A tyrosine, with its broad ring and hydrogen-bonding hydroxyl, stood out among the strand residues at this site on the target, a sporulation protein from Eubacteriales.

Target sequence, possibly a single domain: MQLPFNHNSLYDVPDVTPDIKKSSSKITIHDNHIIYIENYKCIISCSDTRILVKTKKNTISINGICLKIEYYCPEELKISGNILYINYE

Starting minibinder, 91 residues: PLSLKEELIAAVQSDIEVFGEIIESSADHLYAARVFIEVVKEVVKSRERAKQAAIVFLSLLKLYAEERGPEHAEEDERAIEEVEKFLRELN

The binder lay against the target's strands through helix 4, with a loop touching nearby. Nothing was measured at the bench: all structures and effects on binding were a model's predictions. Each variant was made from the best design so far and compared with it.

## Variant 1: p.Lys62Arg

Binder Lys62, on helix 4, only grazed target Tyr72. With arginine there, the design ranked far higher, and the swap was kept. Arg62 hydrogen-bonded to Tyr72 and rested against target Pro74. Its flat guanidinium group probably offered a packing surface that lysine's small amine could not.

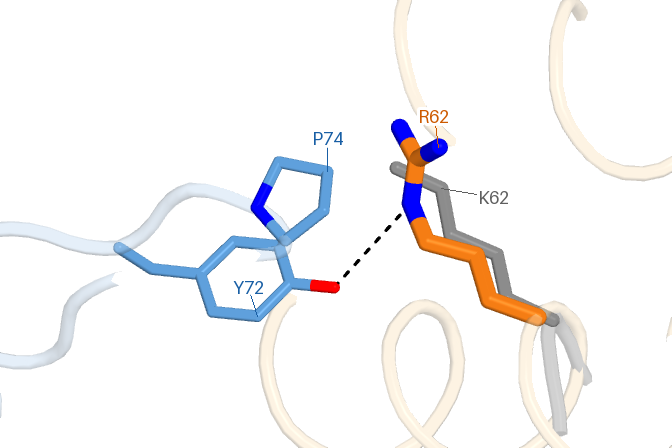
The p.Lys62Arg swap beside Tyr72 and Pro74, with the old side chain gray, the new one orange and target residues blue. Each close-up shows one of several predicted models, with close polar atoms joined by dashes; a bond that most other predictions lack is treated as absent in the text.

## Variant 2: p.Leu63Tyr

The next binder residue, Leu63, touched target Cys42. Tyrosine was predicted to be advantageous and was carried forward. It retained Cys42 and also reached target Lys41 and Lys54, whose long hydrocarbon stems likely suited an aromatic ring.

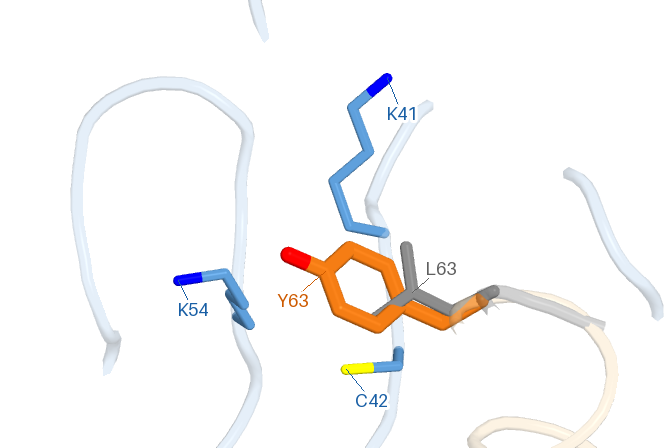
The p.Leu63Tyr swap with target Lys41, Cys42 and Lys54.

## Variant 3: p.Ile16Glu/p.Glu17Phe

In the binder's loop, Ile16 brushed target Ile44 and Cys46, while Glu17 lay against Ser45. The modelled interface improved, and both swaps were kept.

Glu16 formed a salt bridge with target Arg50, hydrogen-bonded to Ser45 and packed against Ser45 and Ser47. Phe17 made a backbone-to-backbone hydrogen bond with target Cys46, which binder Gln52 stopped touching. The loop seemed better matched to this polar patch, though neither swap could be credited alone.

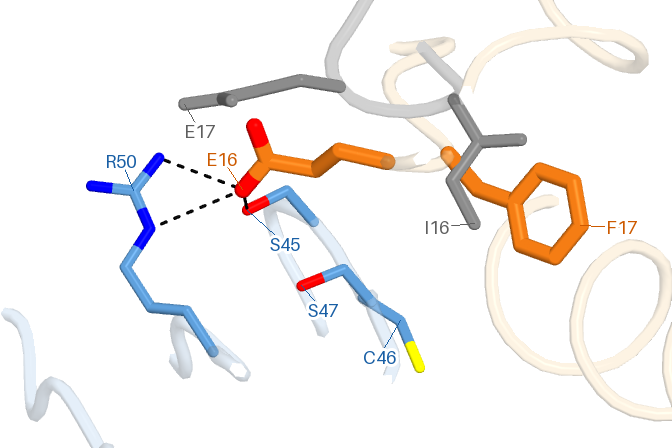
The p.Ile16Glu/p.Glu17Phe swaps, with the old binder laid onto the new pose, beside target Ser45, Cys46, Ser47 and Arg50.

## Variant 4: p.Gln52Ala

Gln52, on helix 4, leaned on target Lys68 and Ile69 and hydrogen-bonded to the Ile69 backbone. Trimming it to alanine was predicted to be tolerated, but was not adopted. Ala52 had no stable contact, while binder Glu48 gained packing against Lys68. Glutamine's contacts were apparently dispensable or easily compensated.

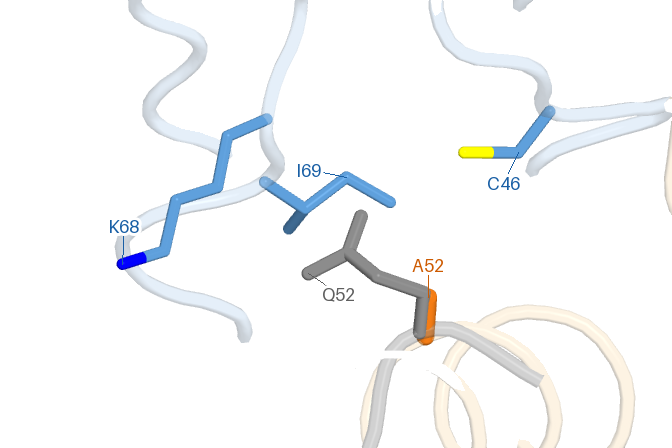
The p.Gln52Ala swap with target Cys46, Lys68 and Ile69.

## Variant 5: p.Asp15Glu

Binder loop residue Asp15 skimmed target Cys46 and Ser47. Glutamate ranked about the same and was set aside. Its contact was equally faint, suggesting that a longer acid found nothing more to hold.

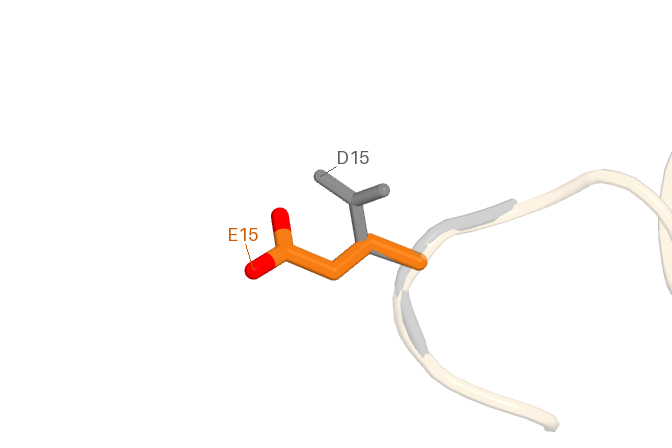
The p.Asp15Glu swap, with no target residue close enough to draw.

## Variant 6: p.Glu48Val

Glu48, on helix 4, formed a salt bridge with target Lys68. Valine was computed to be neutral, so glutamate stayed. Val48 gave up the bridge and scarcely reached the lysine. Surface ion pairs often add little because water competes for both charges, which may have applied here.

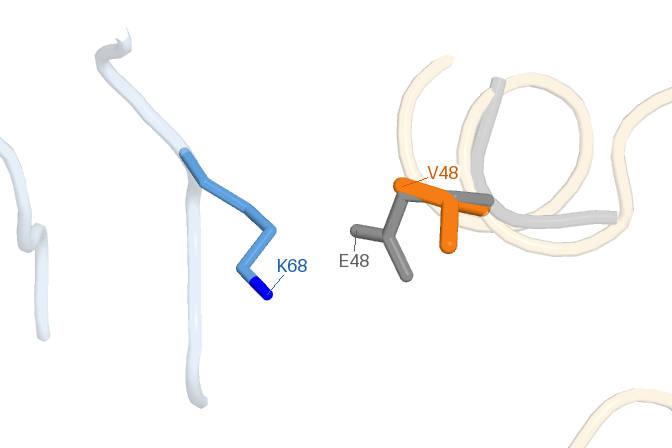
The p.Glu48Val swap with target Lys68.

## Variant 7: p.Glu16Pro/p.His29Phe

Binder Glu16 engaged target Ser45, Ser47 and Arg50, whereas His29, on helix 3, had no lasting target contact. This variant was a poorer predicted binder and was dropped.

Pro16 touched target Ser45, Cys46 and Ser47 without the hydrogen bond or salt bridge, and Phe29 remained unengaged. Binder Asp15 also came near the like-charged target Asp48, and binder Arg62 lost its hydrogen bond. Losing glutamate's polar contacts was a plausible cause, but the swaps were not separated.

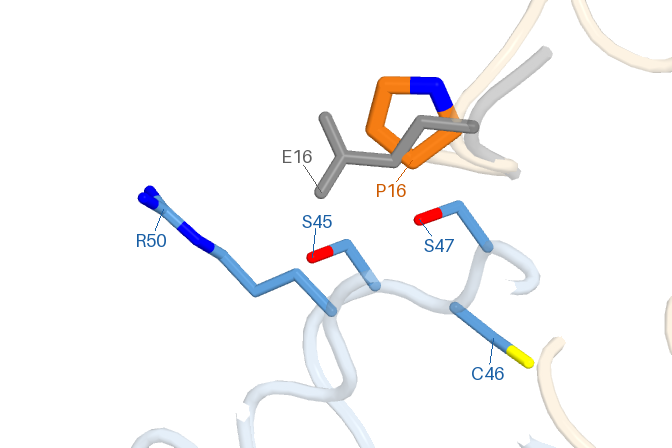
The p.Glu16Pro swap with target Ser45, Cys46, Ser47 and Arg50.

## Variant 8: p.Gln52Met

Binder Gln52 combined packing against target Lys68 and Ile69 with a hydrogen bond to the latter's backbone. Methionine left the ranking essentially unchanged and was not retained. It preserved only the packing, again suggesting that the bond contributed little.

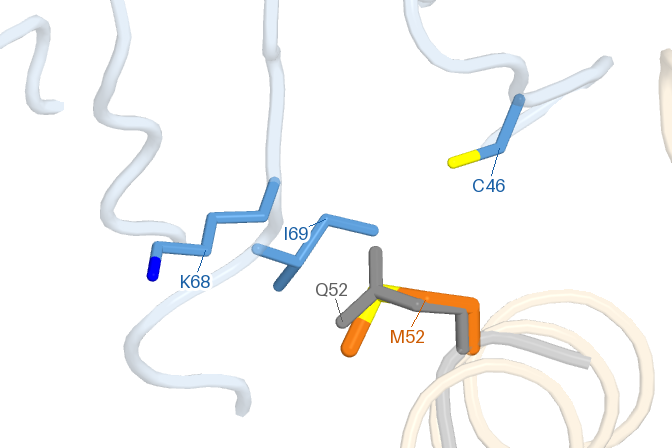
The p.Gln52Met swap with target Cys46, Lys68 and Ile69.

## Variant 9: p.Leu58Ile

Leu58, on helix 4, sat against target Tyr72. Its isomer was predicted to be tolerated, and leucine remained. Ile58 met the same tyrosine, so hydrophobic contact probably mattered more than where the side chain branched.

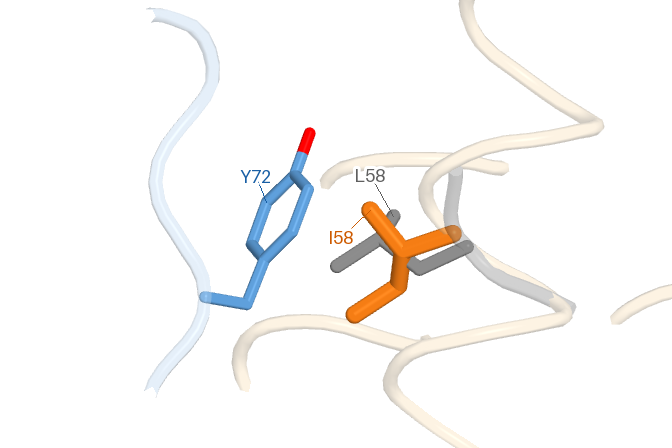
The p.Leu58Ile swap with target Tyr72.

## Variant 10: p.Asp15Leu

This swap removed the charge of binder Asp15, at the fringe of target Cys46 and Ser47. The modelled interface held steady, and the swap was not kept. Leu15 was just as peripheral, apparently finding no hydrophobic surface to cover.

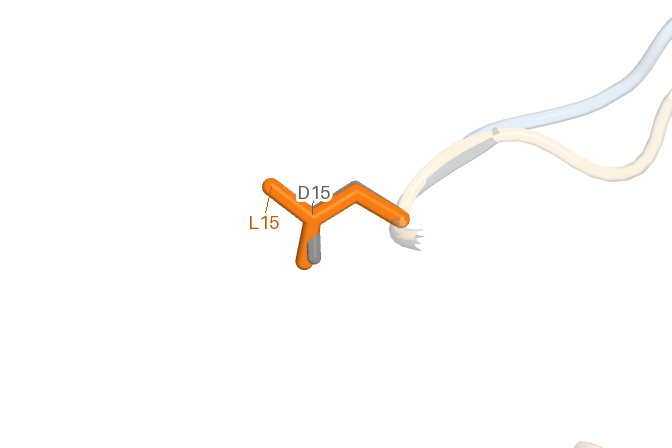
The p.Asp15Leu swap, with no target residue near enough to show.

## Variant 11: p.Val56Met

Val56, on helix 4, rested on target Ile43. Methionine was computed to be unfavorable and was discarded. Met56 touched target Ser45 and Cys46 as well as Ile43, so lost contacts did not explain the result. A long, flexible chain may have fitted awkwardly where compact valine sat comfortably.

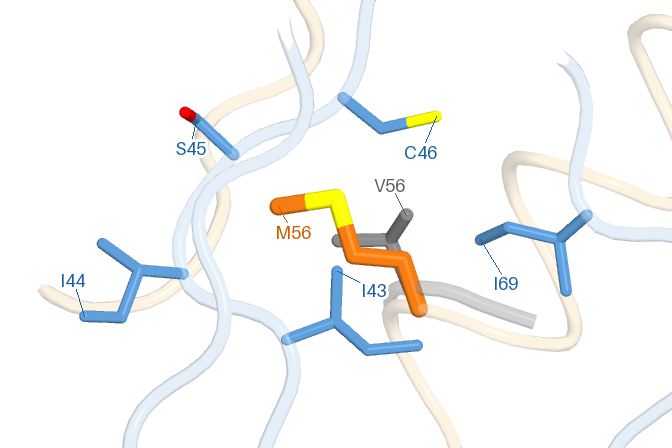
The p.Val56Met swap with target Ile43, Ile44, Ser45, Cys46 and Ile69.

## Variant 12: p.Tyr63Trp

Binder Tyr63 covered target Lys41, Cys42 and Lys54. Tryptophan ranked about level and did not replace it. The larger ring met the same residues, consistent with a need for aromatic surface rather than for tyrosine's hydroxyl.

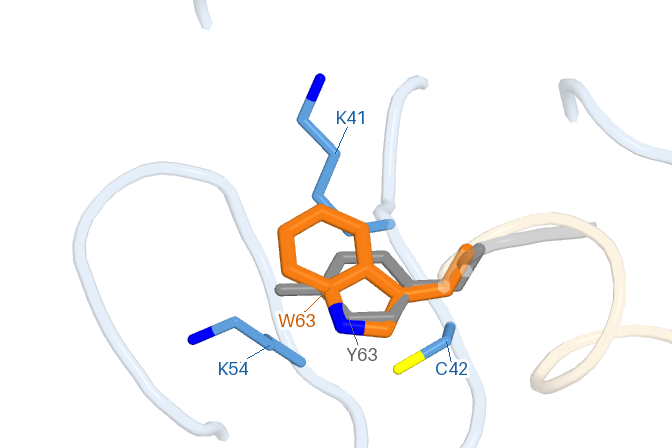
The p.Tyr63Trp swap with target Lys41, Cys42 and Lys54.

## Variant 13: p.Ile55Trp

Ile55, on helix 4, contacted target Ile69 and Tyr72. Tryptophan made a comparable predicted binder and was not taken forward. It kept both partners and added target Glu70 and Tyr71. There seemed to be room for bulk, but little reward for it.

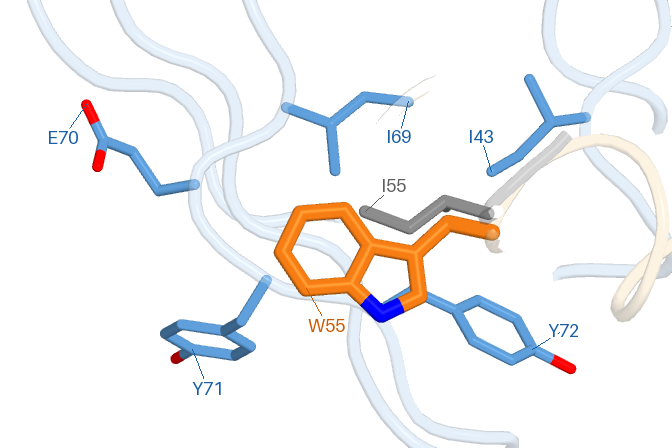
The p.Ile55Trp swap with target Ile43, Ile69, Glu70, Tyr71 and Tyr72.

## Variant 14: p.Gln52Phe/p.Arg62His

Binder Gln52 met target Lys68 and Ile69, while Arg62 engaged target Tyr72 and Pro74. The pair of swaps was computed to be neutral and was left behind. Both positions lost their hydrogen bonds, but Phe52 still lay against Lys68 and Ile69, and His62 against Pro74. Unless the swaps offset each other, a flat group reaching Pro74 may have explained arginine's advantage over lysine better than the bond to Tyr72.

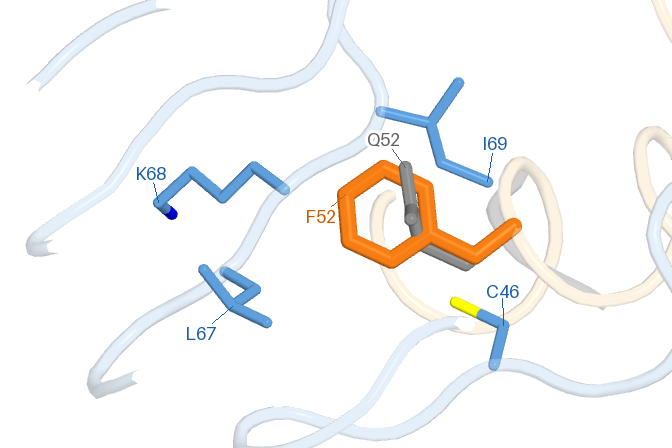
The p.Gln52Phe swap with target Cys46, Leu67, Lys68 and Ile69.

## Variant 15: p.Gln52Asp

Here a short acid replaced binder Gln52 beside target Lys68 and Ile69. The ranking hardly moved, and glutamine stayed. Asp52 left both partners and touched target Cys46 instead, reinforcing the impression of a permissive position.

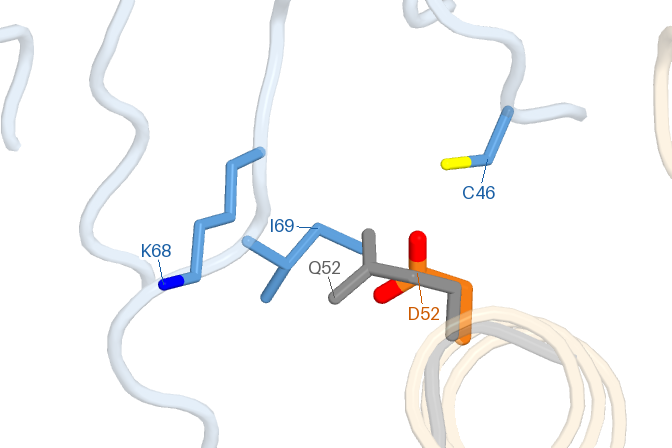
The p.Gln52Asp swap with target Cys46, Lys68 and Ile69.

## Variant 16: p.Val56Met/p.Ser59Leu

Binder Val56 touched target Ile43. One helical turn along, Ser59 nestled against target Cys42, Ile43 and Tyr72 and hydrogen-bonded to the Ile43 backbone. The modelled interface deteriorated, and neither swap was kept.

Met56 contacted target Ile43, Ile44 and Ser45, while Leu59 met target Tyr40, Ile43 and Tyr72 without serine's bond. Binder Val18 gained contact with Ser45, but binder Arg62 lost both Tyr72 and Pro74. Added bulk may have shifted the helix. Since p.Val56Met had ranked lower alone, leucine's share was uncertain.

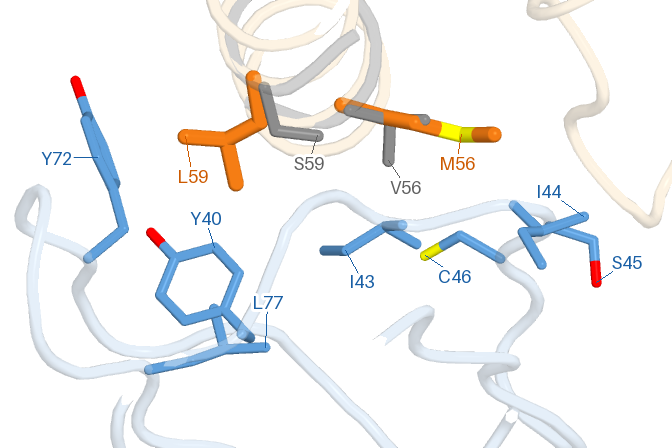
The p.Val56Met/p.Ser59Leu swaps with target Tyr40, Ile43, Ile44, Ser45, Cys46, Tyr72 and Leu77.

## Variant 17: p.Ser59Glu/p.Tyr63Ile

Binder Ser59 bonded to the backbone of target Ile43, and binder Tyr63 spanned target Lys41, Cys42 and Lys54. Together the swaps were predicted to be severely damaging and were rejected. The binder could not be placed reliably, so its new contacts were unknown. Forcing a charge into serine's small space, removing the aromatic ring, or both could have been responsible.

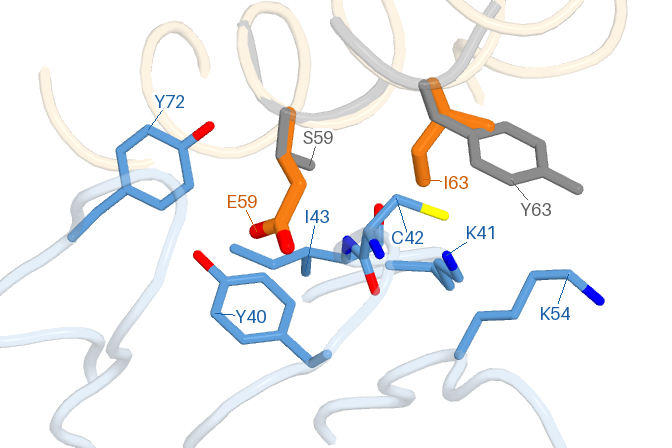
The p.Ser59Glu/p.Tyr63Ile variant laid onto the earlier design's pose, with target Tyr40, Lys41, Cys42, Ile43, Lys54 and Tyr72.

## Variant 18: p.Asp15Pro/p.Leu60Asn

Binder Asp15 lightly touched target Cys46 and Ser47, and Leu60, on helix 4, lay against target Cys42. The variant ranked about the same and was not adopted. Pro15 stayed marginal, Asn60 hydrogen-bonded to the target's Ile43 backbone, and binder Ser59 lost contact with Cys42. The new bond may have balanced the lost packing.

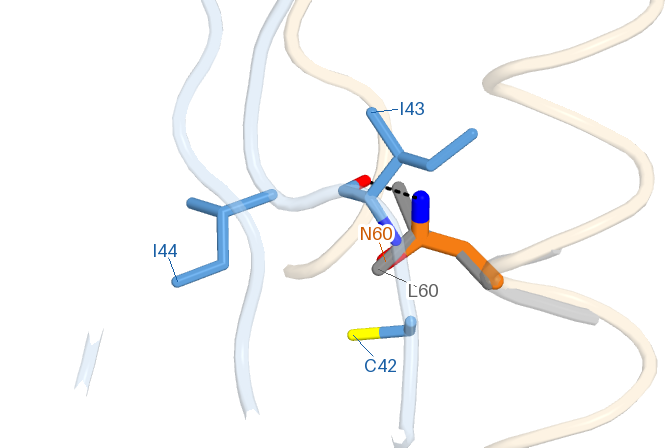
The p.Leu60Asn swap with target Cys42, Ile43 and Ile44.

## The best design and what the target wants

The best design overall was variant 3, which carried p.Ile16Glu/p.Glu17Phe/p.Lys62Arg/p.Leu63Tyr. It ranked far higher than the start, and its interface was confidently predicted.

Final sequence: PLSLKEELIAAVQSDEFVFGEIIESSADHLYAARVFIEVVKEVVKSRERAKQAAIVFLSLLRYYAEERGPEHAEEDERAIEEVEKFLRELN

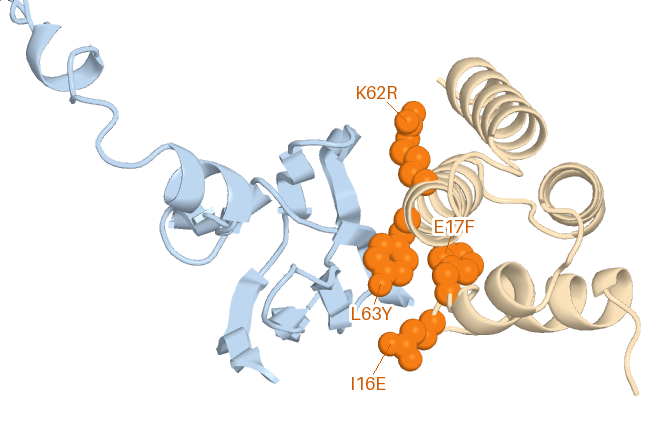
The whole final complex, with the target pale blue, the binder pale orange and side chains that differ from the start as orange spheres.

The predictions favored a helix presenting arginine at binder position 62 to target Tyr72 and Pro74, and an aromatic ring at 63 to target Lys41, Cys42 and Lys54. Histidine at 62 was tolerated within a paired swap. In the binder's loop, they favored Glu16 together with Phe17, the acid facing target Ser45 and Arg50 and the neighboring backbone pairing with Cys46.

Hydrophobic residues at binder positions 55 and 58 lay against target Tyr72 with some freedom of shape, while positions 15, 48 and 52 were indifferent to the swaps tried. Near target Ile43, the predictions favored keeping the binder's compact Val56 and small, hydrogen-bonding Ser59. They argued against methionine at 56 and, on the weaker evidence of paired swaps, against proline at 16, a bulky or charged residue at 59, and isoleucine in place of the ring at 63.